# Antibody mutations against a bacterial DUF4258 protein

The surface this antibody Fv covers belongs to a bacterial DUF4258 domain-containing protein. It combines a patch of β-strands with neighbouring loop and helix residues, and offers a mixture of aliphatic, aromatic and charged side chains. All structures and binding outcomes here are computed from modelled interfaces, and none is measured.

Target sequence: MPYVLTAHAADAMEKRNIRREWLESVLVAPGRKSPDLVDSSLEHWLRIIPEHDNRVLRVIVNIQANPLRVVTLYFDRTVRGQL

Starting antibody: VH: EVQLQESGPSLVKPSQTLSLTCSVTGDSVTSKAWSWIRKFPGNKLEYMGYISNSGSTNYHPSLKSRISITRDTSKNQYYLQLNSVTTEDTATYYCARGIGSYWGQGTSVTVSS VL: DIVLTQSPATLSVTPGDSVSLSCRASQSVEAILHWYQQKSHESPRLLIKYAFLRNSGIPSRFSGSGSGTDFTLSINSVETEDFGMYFCQQVYGNLATFGGGTKLEIK

Modelled complex:
């Protein structure tokens, strides 16, 4: 499960207090994946995070990069309860 | 290498249906999402909707009652139909891959009597 | 609807100047904001993805920053080919929306 973070993704994790184990749970077992509508090298990987009030963590990943590159991530309130 | 080309009428009468075609080369109409976007006089851009790689559609809520986006996989084309047009639908219409990674050249459509 | 407000409406500069264009969202769009350039008589061109990622073939003088509600497109040392319209677009909400645009013109 090798991956790298962009500087922006690392900053987003710090600013939003996103724990690394939450990110890694999404990368290991995403509940939903969907293609990005702007960049065909990117996907959106989503998972409910039970230890954070069942909020949905959306991770935007470059699946054509080796290792996998995490571009950005955030808790997505628009899909909460709908996963 | 990806190219999109809009075609259709440049003049449509009010209350008629506007029908446009986007011809796609260098990519498959079933491999990506494909959208229609329009630019009004005064440089205002409006996203109209898209058809996904699976064929499902997503439309601007203000257009939902009168818009239809469809495709023909054998011709590698996708289409816009906009019913019951008014002069407020006068715009340059663009087809685009996804929601804007590549754009066609645009086709000017005037709605008038 | 998420409203994107771009400012200024017009920015007059001399080639070689460095400039910043602002886009402000009516609610958080996280980093799901893209920038487009449209020159006279051309189709829009994608410049910046996800607030900060340059699209393929875009010169390094273009950069983007911001997250949440406040976003900036920066052009370091404007060249004559850079004059035109610049639009921001959000795709965070269920409906993608565009800003009203900023015209970058020669002083």
């Amino acid at each position: 499960m090798p991956y790298v973070l962009t500087a922006h993704a690392a900053d987003a994790m710090e600013k939003r207090n996103i724990r690394r184990e939450w990110l890694e749970s999404v990368l290991v077992a995403p509940g939903r994946k969907s293609p990005d509508l702007v960049d065909s090298s990117l996907e959106h990987w989503l998972r409910i995070i039970p230890e954070h009030d069942n909020r949905v963590l959306r991770v935007i990943v470059n699946i054509q990069a080796n290792p996998l590159r995490v571009v950005t991530l955030y808790f997505d309130r628009t899909v909460r309860g709908q996963l | 290498e990806v190219q999109l080309q809009e075609s259709g009428p440049s003049l449509v009468k009010p209350s008629q249906t506007l029908s446009l075609t986007c011809s796609v080369t260098g990519d498959s109409v079933t491999s990506k999402a494909w959208s229609w976007i329009r630019k009004f006089p005064g440089n205002k851009l409006e996203y109209m909707g898209y058809i996904s790689n699976s064929g499902s559609t997503n439309y601007h809520p203000s257009l939902k009652s009168r818009i239809s986006i469809t495709r023909d996989t054998s011709k590698n084309q996708y289409y816009l139909q906009l019913n019951s047009v008014t002069t407020e639908d006068t715009a340059t219409y663009y087809c685009a891959r996804g929601i804007g990674s590549y754009w066609g050249q645009g086709t000017s459509v005037t709605v008038s009597s | 609807d998420i409203v994107l407000t771009q400012s200024p409406a017009t920015l007059s500069v001399t080639p070689g100047d460095s400039v910043s264009l602002s886009c402000r969202a009516s609610q958080s769009v996280e980093a799901i904001l893209h920038w487009y350039q449209q020159k006279s008589h051309e189709s829009p061109r994608l410049l910046i993805k996800y607030a900060f990622l340059r699209n393929s073939g875009i010169p390094s003088r273009f950069s983007g920053s911001g997250s949440g509600t406040d976003f900036t497109l920066s052009i370091n040392s404007v060249e004559t080919e850079d004059f035109g319209m610049y639009f921001c677009q959000q795709v965070y909400g269920n409906l993608a929306t565009f800003g009203g645009g900023t015209k970058l013109e020669i002083k």

Numbering runs sequentially along each chain shown, without an antibody numbering scheme. Antibody residues are marked heavy or light, and all others belong to the target. Each design is made from the current lead, initially the starting antibody, and compared with it.

## Design 1: light I32→L

The mutation shifts the branch point of an aliphatic side chain in CDR-L1. The starting antibody has no reliable placement on the target, so light I32 has no known partners.

With this mutation, the antibody is predicted to bind less strongly. Its placement stays uncertain, leaving no contacts to explain the loss, and the lead is unchanged.

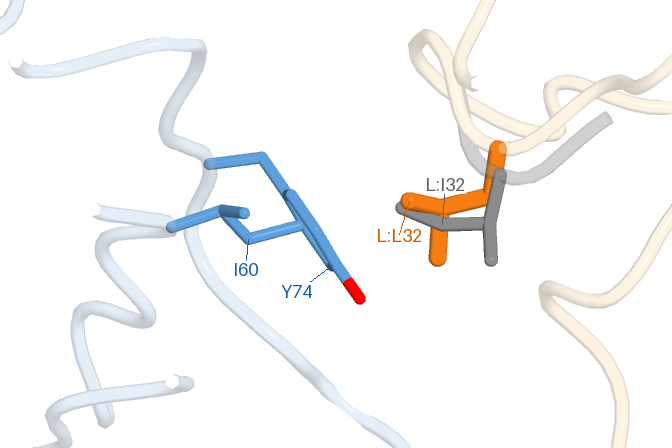
Light I32→L with target I60 and Y74, showing the old side chain in gray, the new one in orange and target residues in blue. These views use one predicted model apiece and draw its polar contacts as dashes; the description keeps to bonds found in a majority of the models.

## Design 2: light I32→L and light Y92→L

The same CDR-L1 mutation is paired with removal of an aromatic ring from CDR-L3. Neither original residue has defined contacts.

Predicted affinity is diminished relative to the current lead. The complex remains unsettled, and the two leucines are set aside.

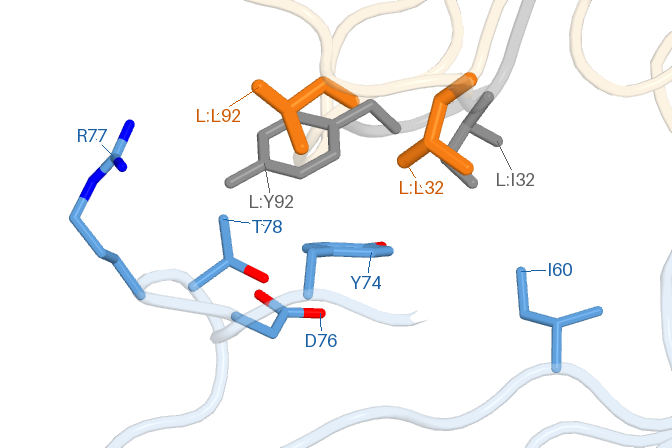
Light I32→L and light Y92→L with target I60, Y74, D76, R77 and T78.

## Design 3: heavy A33→P and light I32→L

Here light I32→L accompanies a proline in CDR-H1, which restricts the backbone. What heavy A33 and light I32 touch is unknown.

For this pair, the model expects binding to fall. No dependable binding geometry emerges, so the effect of the proline cannot be read, and the lead stays.

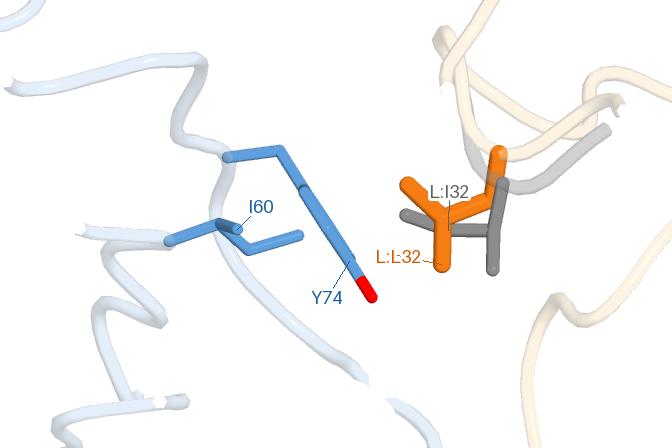
Light I32→L with target I60 and Y74.

## Design 4: heavy I99→V, light I32→L and light Y92→F

These conservative mutations shorten a CDR-H3 side chain, reshape one in CDR-L1 and remove a hydroxyl from CDR-L3. None of the old residues can be assigned a partner.

The predicted verdict is an impaired binder. The antibody still lacks a firm position on the target, and all three mutations are dropped.

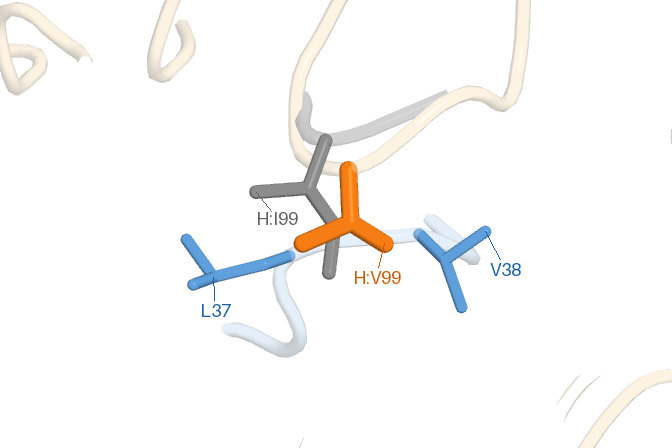
Heavy I99→V with target L37 and V38.

## Design 5: heavy V29→I and light I32→L

Heavy V29 in CDR-H1 gains a carbon, alongside the light-chain leucine. The contacts of both original residues are undefined.

So mutated, the antibody is expected to bind more weakly, again without a trustworthy placement, and the lead stands. Every design so far contains light I32→L, so the losses say little about the accompanying mutations.

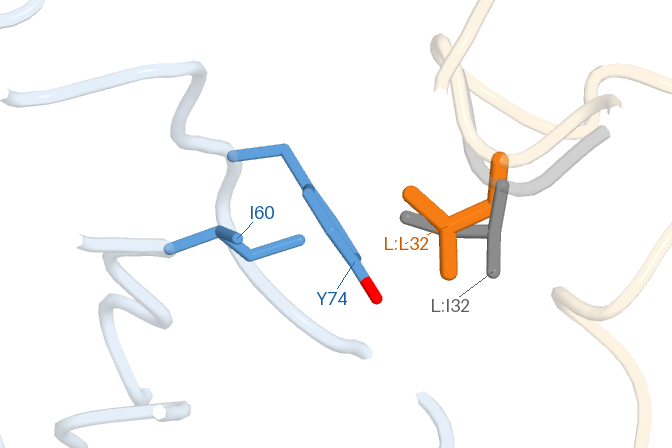
Light I32→L with target I60 and Y74.

## Design 6: light Y92→G

Glycine removes the side chain of light Y92, whose partners are unknown, and loosens the CDR-L3 backbone.

Affinity is computed to decline, and the mutation is not kept. The complex is still ill defined, so simply clearing away the ring does not appear to help.

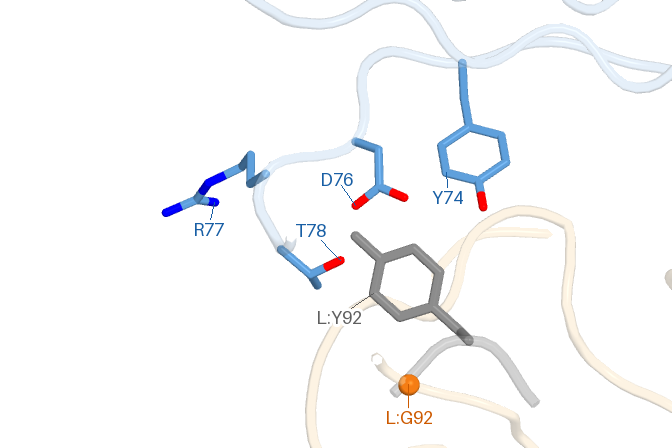
Light Y92→G with target Y74, D76, R77 and T78.

## Design 7: light F52→N and light Y92→I

Two aromatic residues without established contacts are replaced, one in CDR-L2 by a small amide and one in CDR-L3 by a β-branched hydrocarbon.

The model expects binding to rise, and this design becomes the current lead. The antibody now has a defined position, with light I92 lying against Y74 and light N52 just grazing H8. Isoleucine may fit the Y74 ring better than tyrosine does, although the paired mutations cannot be credited separately.

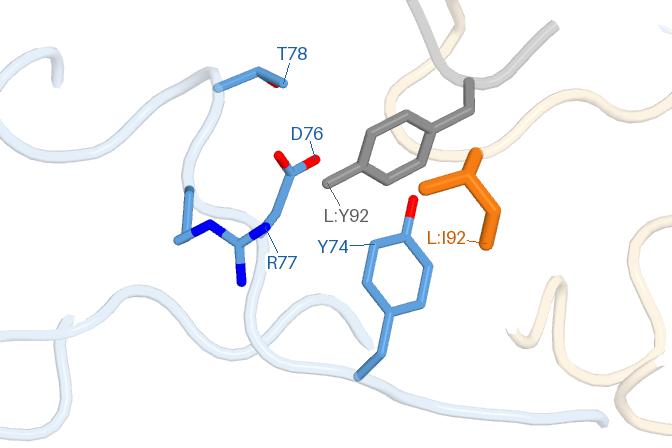
Light Y92→I with target Y74, D76, R77 and T78.

## Design 8: light A96→Y

Light A96 in CDR-L3 makes no lasting contact with the target. Tyrosine adds a large ring in its place.

The result is a poorer predicted binder, and the lead keeps alanine. The placement becomes uncertain again, so contacts cannot show why the ring is unfavourable in this background.

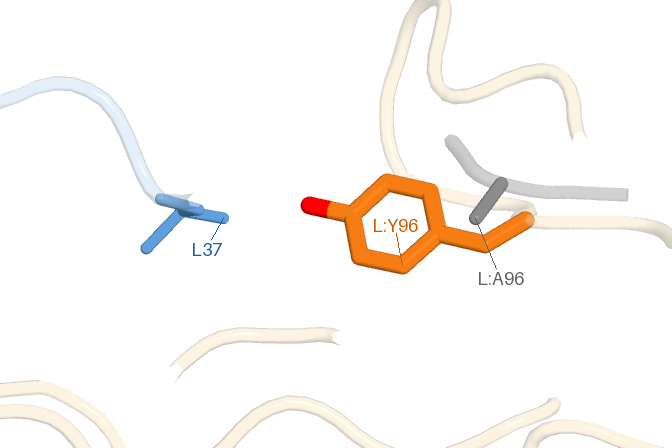
Light A96→Y with target L37.

## Design 9: light N94→S

Light N94 in CDR-L3 rests against L37 in the target loop. Serine is also polar, but shorter.

With serine here, the antibody is predicted to bind less strongly, and asparagine stays. The modelled complex loses its definition, possibly because serine covers less of L37 or supports the shape of CDR-L3 less well.

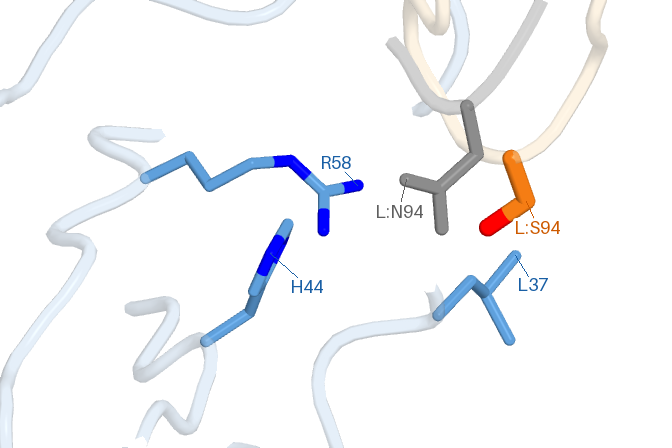
Light N94→S with target L37, H44 and R58.

## Design 10: light L95→D

Light L95, next along CDR-L3, has no consistent partner on the target. Aspartate exchanges its hydrocarbon for a negative charge.

Predicted affinity improves, and the mutation joins the current lead. Light D95 makes no stable contact either, so contacts do not explain the gain. An indirect effect on loop shape or solvent exposure is possible.

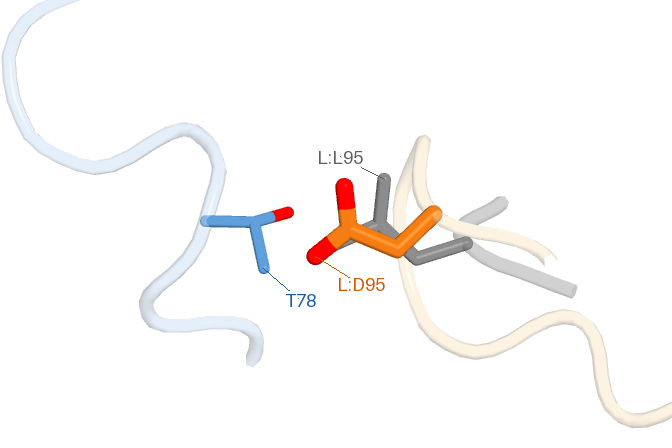
Light L95→D with target T78.

## Design 11: heavy Y50→L, light E30→W and light H34→I

All three original residues touch the target. Heavy Y50 lies against L37, light E30 forms a salt bridge with R16, and light H34 contacts V38.

For this combination, the model expects binding to fall steeply, and the lead is unchanged. No credible placement survives. Tryptophan cannot supply the charge that pairs with R16, and the other mutations replace rings beside the target loop with aliphatic groups. Any of these could contribute.

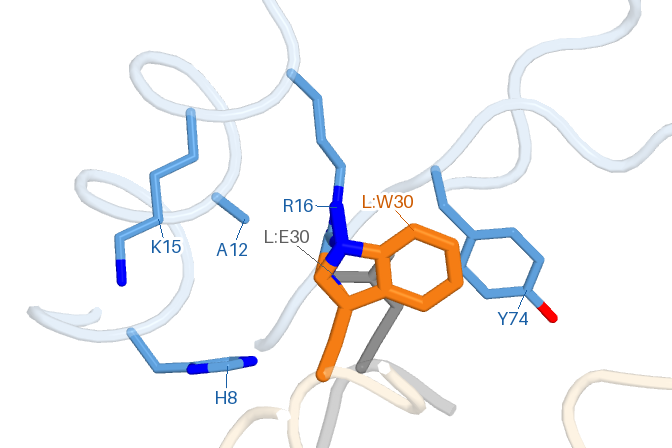
Light E30→W with target H8, A12, K15, R16 and Y74.

## Design 12: heavy N53→L, light I32→L and light N52→F

Heavy N53 in CDR-H2 only brushes P35, while light I32 contacts I60, T72 and Y74. Light N52, which reverts to the starting phenylalanine, has no regular partner in the current lead.

The predicted verdict is an improved binder, and all three mutations carry forward. Heavy L53 settles against P35, light F52 against H8, and light L32 against Y74, without isoleucine's contacts to I60 and T72. Elsewhere, light Y50 gains a hydrogen bond to H44, while light L46 loses V38 and the light G93 backbone loses its hydrogen bond to Y74.

Better nonpolar coverage of P35 and H8 is a plausible cause, but no mutation is isolated. Light I32→L, unfavourable in the starting antibody, is at least tolerated in this company.

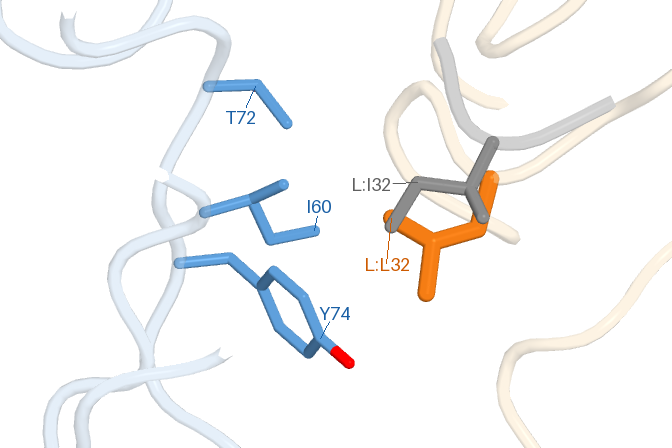
Light I32→L with target I60, T72 and Y74.

## Design 13: light L32→Y

Light L32 sits against Y74 on the strand surface. Tyrosine introduces a longer, more rigid side chain with a polar tip.

Mutated in this way, the antibody is predicted to bind far less strongly, and leucine stays. Its position can no longer be assigned with confidence. Since both leucine and isoleucine can be seated here, the ring probably exceeds the available space.

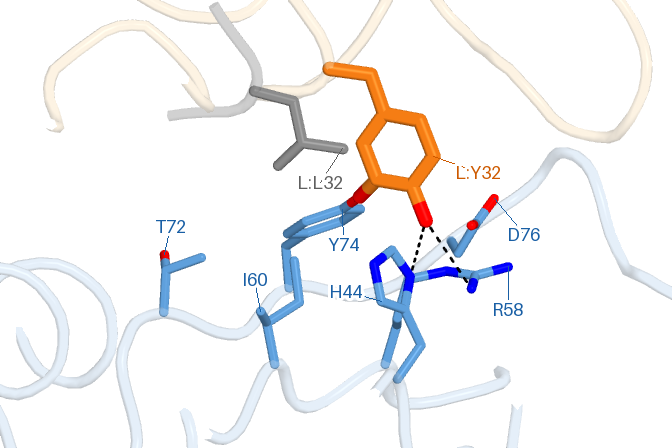
Light L32→Y with target H44, R58, I60, T72, Y74 and D76.

## Design 14: heavy S101→V and light L32→I

Heavy S101 in CDR-H3 contacts V38, and light L32 contacts Y74. Both receive β-branched hydrophobic replacements.

Computed affinity is greatly diminished, and neither mutation is kept. Heavy V101 still meets V38 and light I32 still meets Y74, so the contacts leave the loss unexplained. Isoleucine was present in earlier leads, which casts some suspicion on valine, but the two effects are not separated.

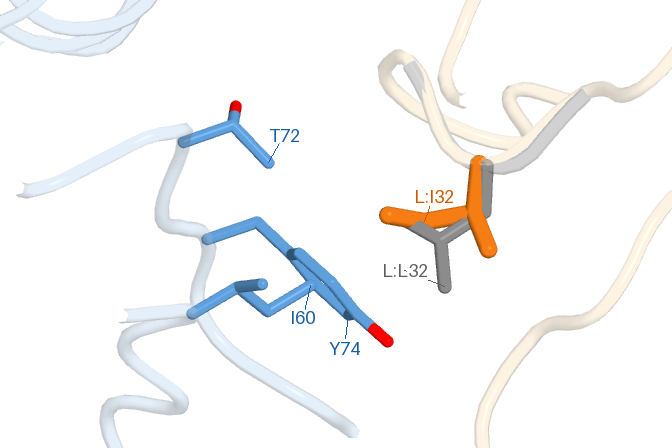
Light L32→I with target I60, T72 and Y74.

## Design 15: light A96→Y

Light A96 still has no persistent contact. The mutation of design 8 is now made in a lead that also carries heavy L53 and light L32, F52 and D95.

Here the model expects binding to rise, and the design becomes the current lead. Light Y96 reaches L37, and light L46 regains V38. The ring probably helps bury the hydrophobic part of the target loop. Because the same mutation was unfavourable earlier, this benefit appears to depend on the intervening changes, perhaps through how they position CDR-L3.

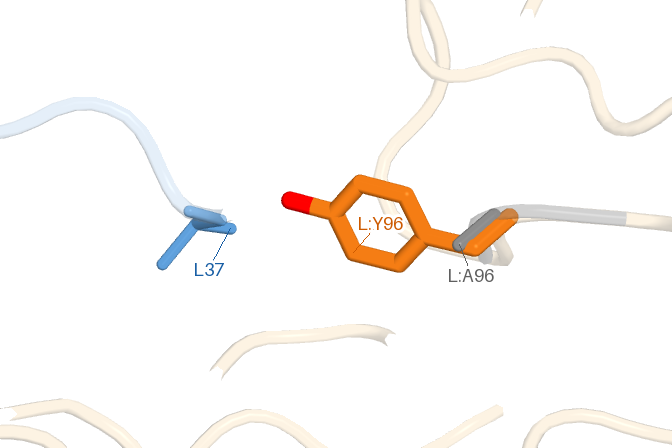
Light A96→Y with target L37.

## Design 16: light L53→M

Light L53 in CDR-L2 rests on V71. Methionine is similarly hydrophobic, but longer and more flexible.

The two are predicted to be roughly equivalent binders, and the lead keeps leucine. Light M53 touches L42 as well as V71. Its extra reach may be offset by the cost of ordering a flexible side chain.

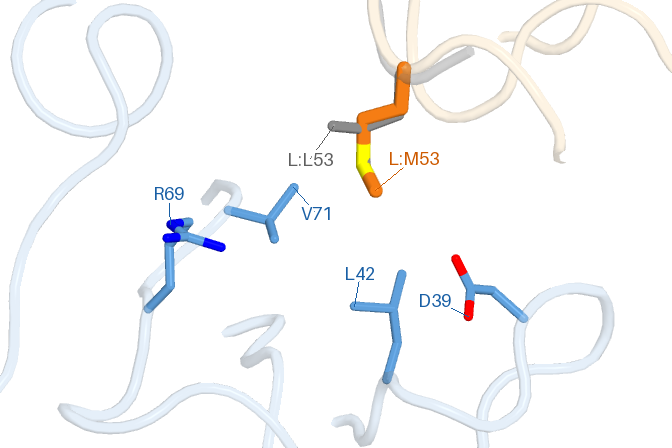
Light L53→M with target D39, L42, R69 and V71.

## Design 17: heavy S52→F and light I92→L

Heavy S52 in CDR-H2 makes no sustained contact, while light I92 lies against Y74. One mutation adds a ring and the other moves a branch point.

With both, the antibody is expected to bind less strongly, and the lead stands. Heavy F52 meets P35 and L37, and light L92 keeps Y74. However, light L32 loses a contact with I60 that it makes in the current lead. Either mutation might shift the antibody enough to loosen its fit on the strands, outweighing the added contacts.

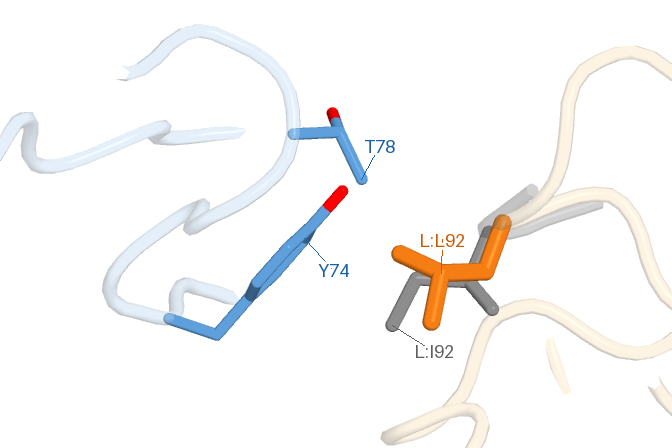
Light I92→L with target Y74 and T78.

## Design 18: heavy T57→I

Heavy T57 in CDR-H2 has no steady partner. Isoleucine keeps its β-branching and removes its hydroxyl.

Predicted affinity is about the same, and threonine stays. Heavy I57 likewise finds no partner, which suggests that this position lies outside the interface.

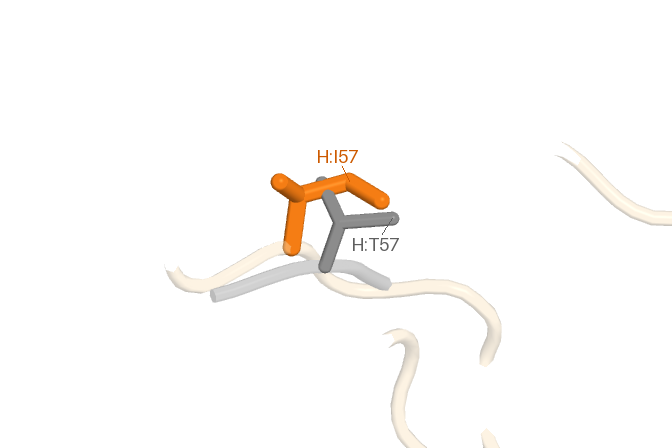
Heavy T57→I, with no target residue close enough to be drawn.

## The best design

Design 15 is the best overall, with a confidently modelled interface and far stronger predicted binding than the start. It carries heavy N53→L and light I32→L, Y92→I, L95→D and A96→Y, with light F52 restored.

Final antibody: VH: EVQLQESGPSLVKPSQTLSLTCSVTGDSVTSKAWSWIRKFPGNKLEYMGYISLSGSTNYHPSLKSRISITRDTSKNQYYLQLNSVTTEDTATYYCARGIGSYWGQGTSVTVSS VL: DIVLTQSPATLSVTPGDSVSLSCRASQSVEALLHWYQQKSHESPRLLIKYAFLRNSGIPSRFSGSGSGTDFTLSINSVETEDFGMYFCQQVIGNDYTFGGGTKLEIK

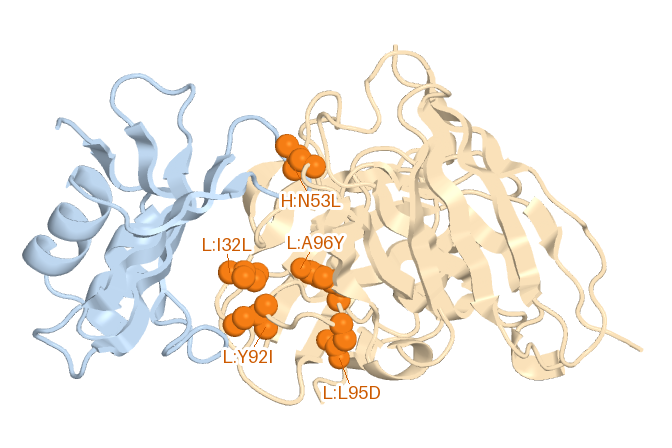
The whole final complex, with the target in pale blue, the antibody in pale orange and side chains that differ from the start as orange spheres.

## What this target wants from a binder

The predictions favour enclosing the hydrophobic pair in the target loop. L37 is covered by the rings of heavy Y50 and light Y96, and by heavy I99, which also forms a backbone-to-backbone hydrogen bond with it. V38 is met by heavy I99, the small heavy S101, and light H34, L46 and K49.

On the strands, they favour compact aliphatic side chains: light L32 against I60 and Y74, light I92 against Y74, and light A31 against T72. Light 53 accepts leucine or methionine over V71, and the ring of light F52 spans V71 and H8.

Polar partners complete the modelled interface. Light E30 pairs with R16 and light K49 with D39, while light Y50 hydrogen-bonds to D36 and H44 and lies against L42 and I60. Aspartate is preferred to leucine at light 95, despite making no stable contact.

The predictions argue against tyrosine at light 32, shortening light N94 to serine, and replacing heavy Y50, light E30 and light H34 together with hydrophobic residues. They also disfavour heavy V101 combined with light I32, and heavy F52 combined with light L92. Added contacts do not always raise predicted affinity, and a mutation rejected in one background can merit another test once the surrounding interface has changed.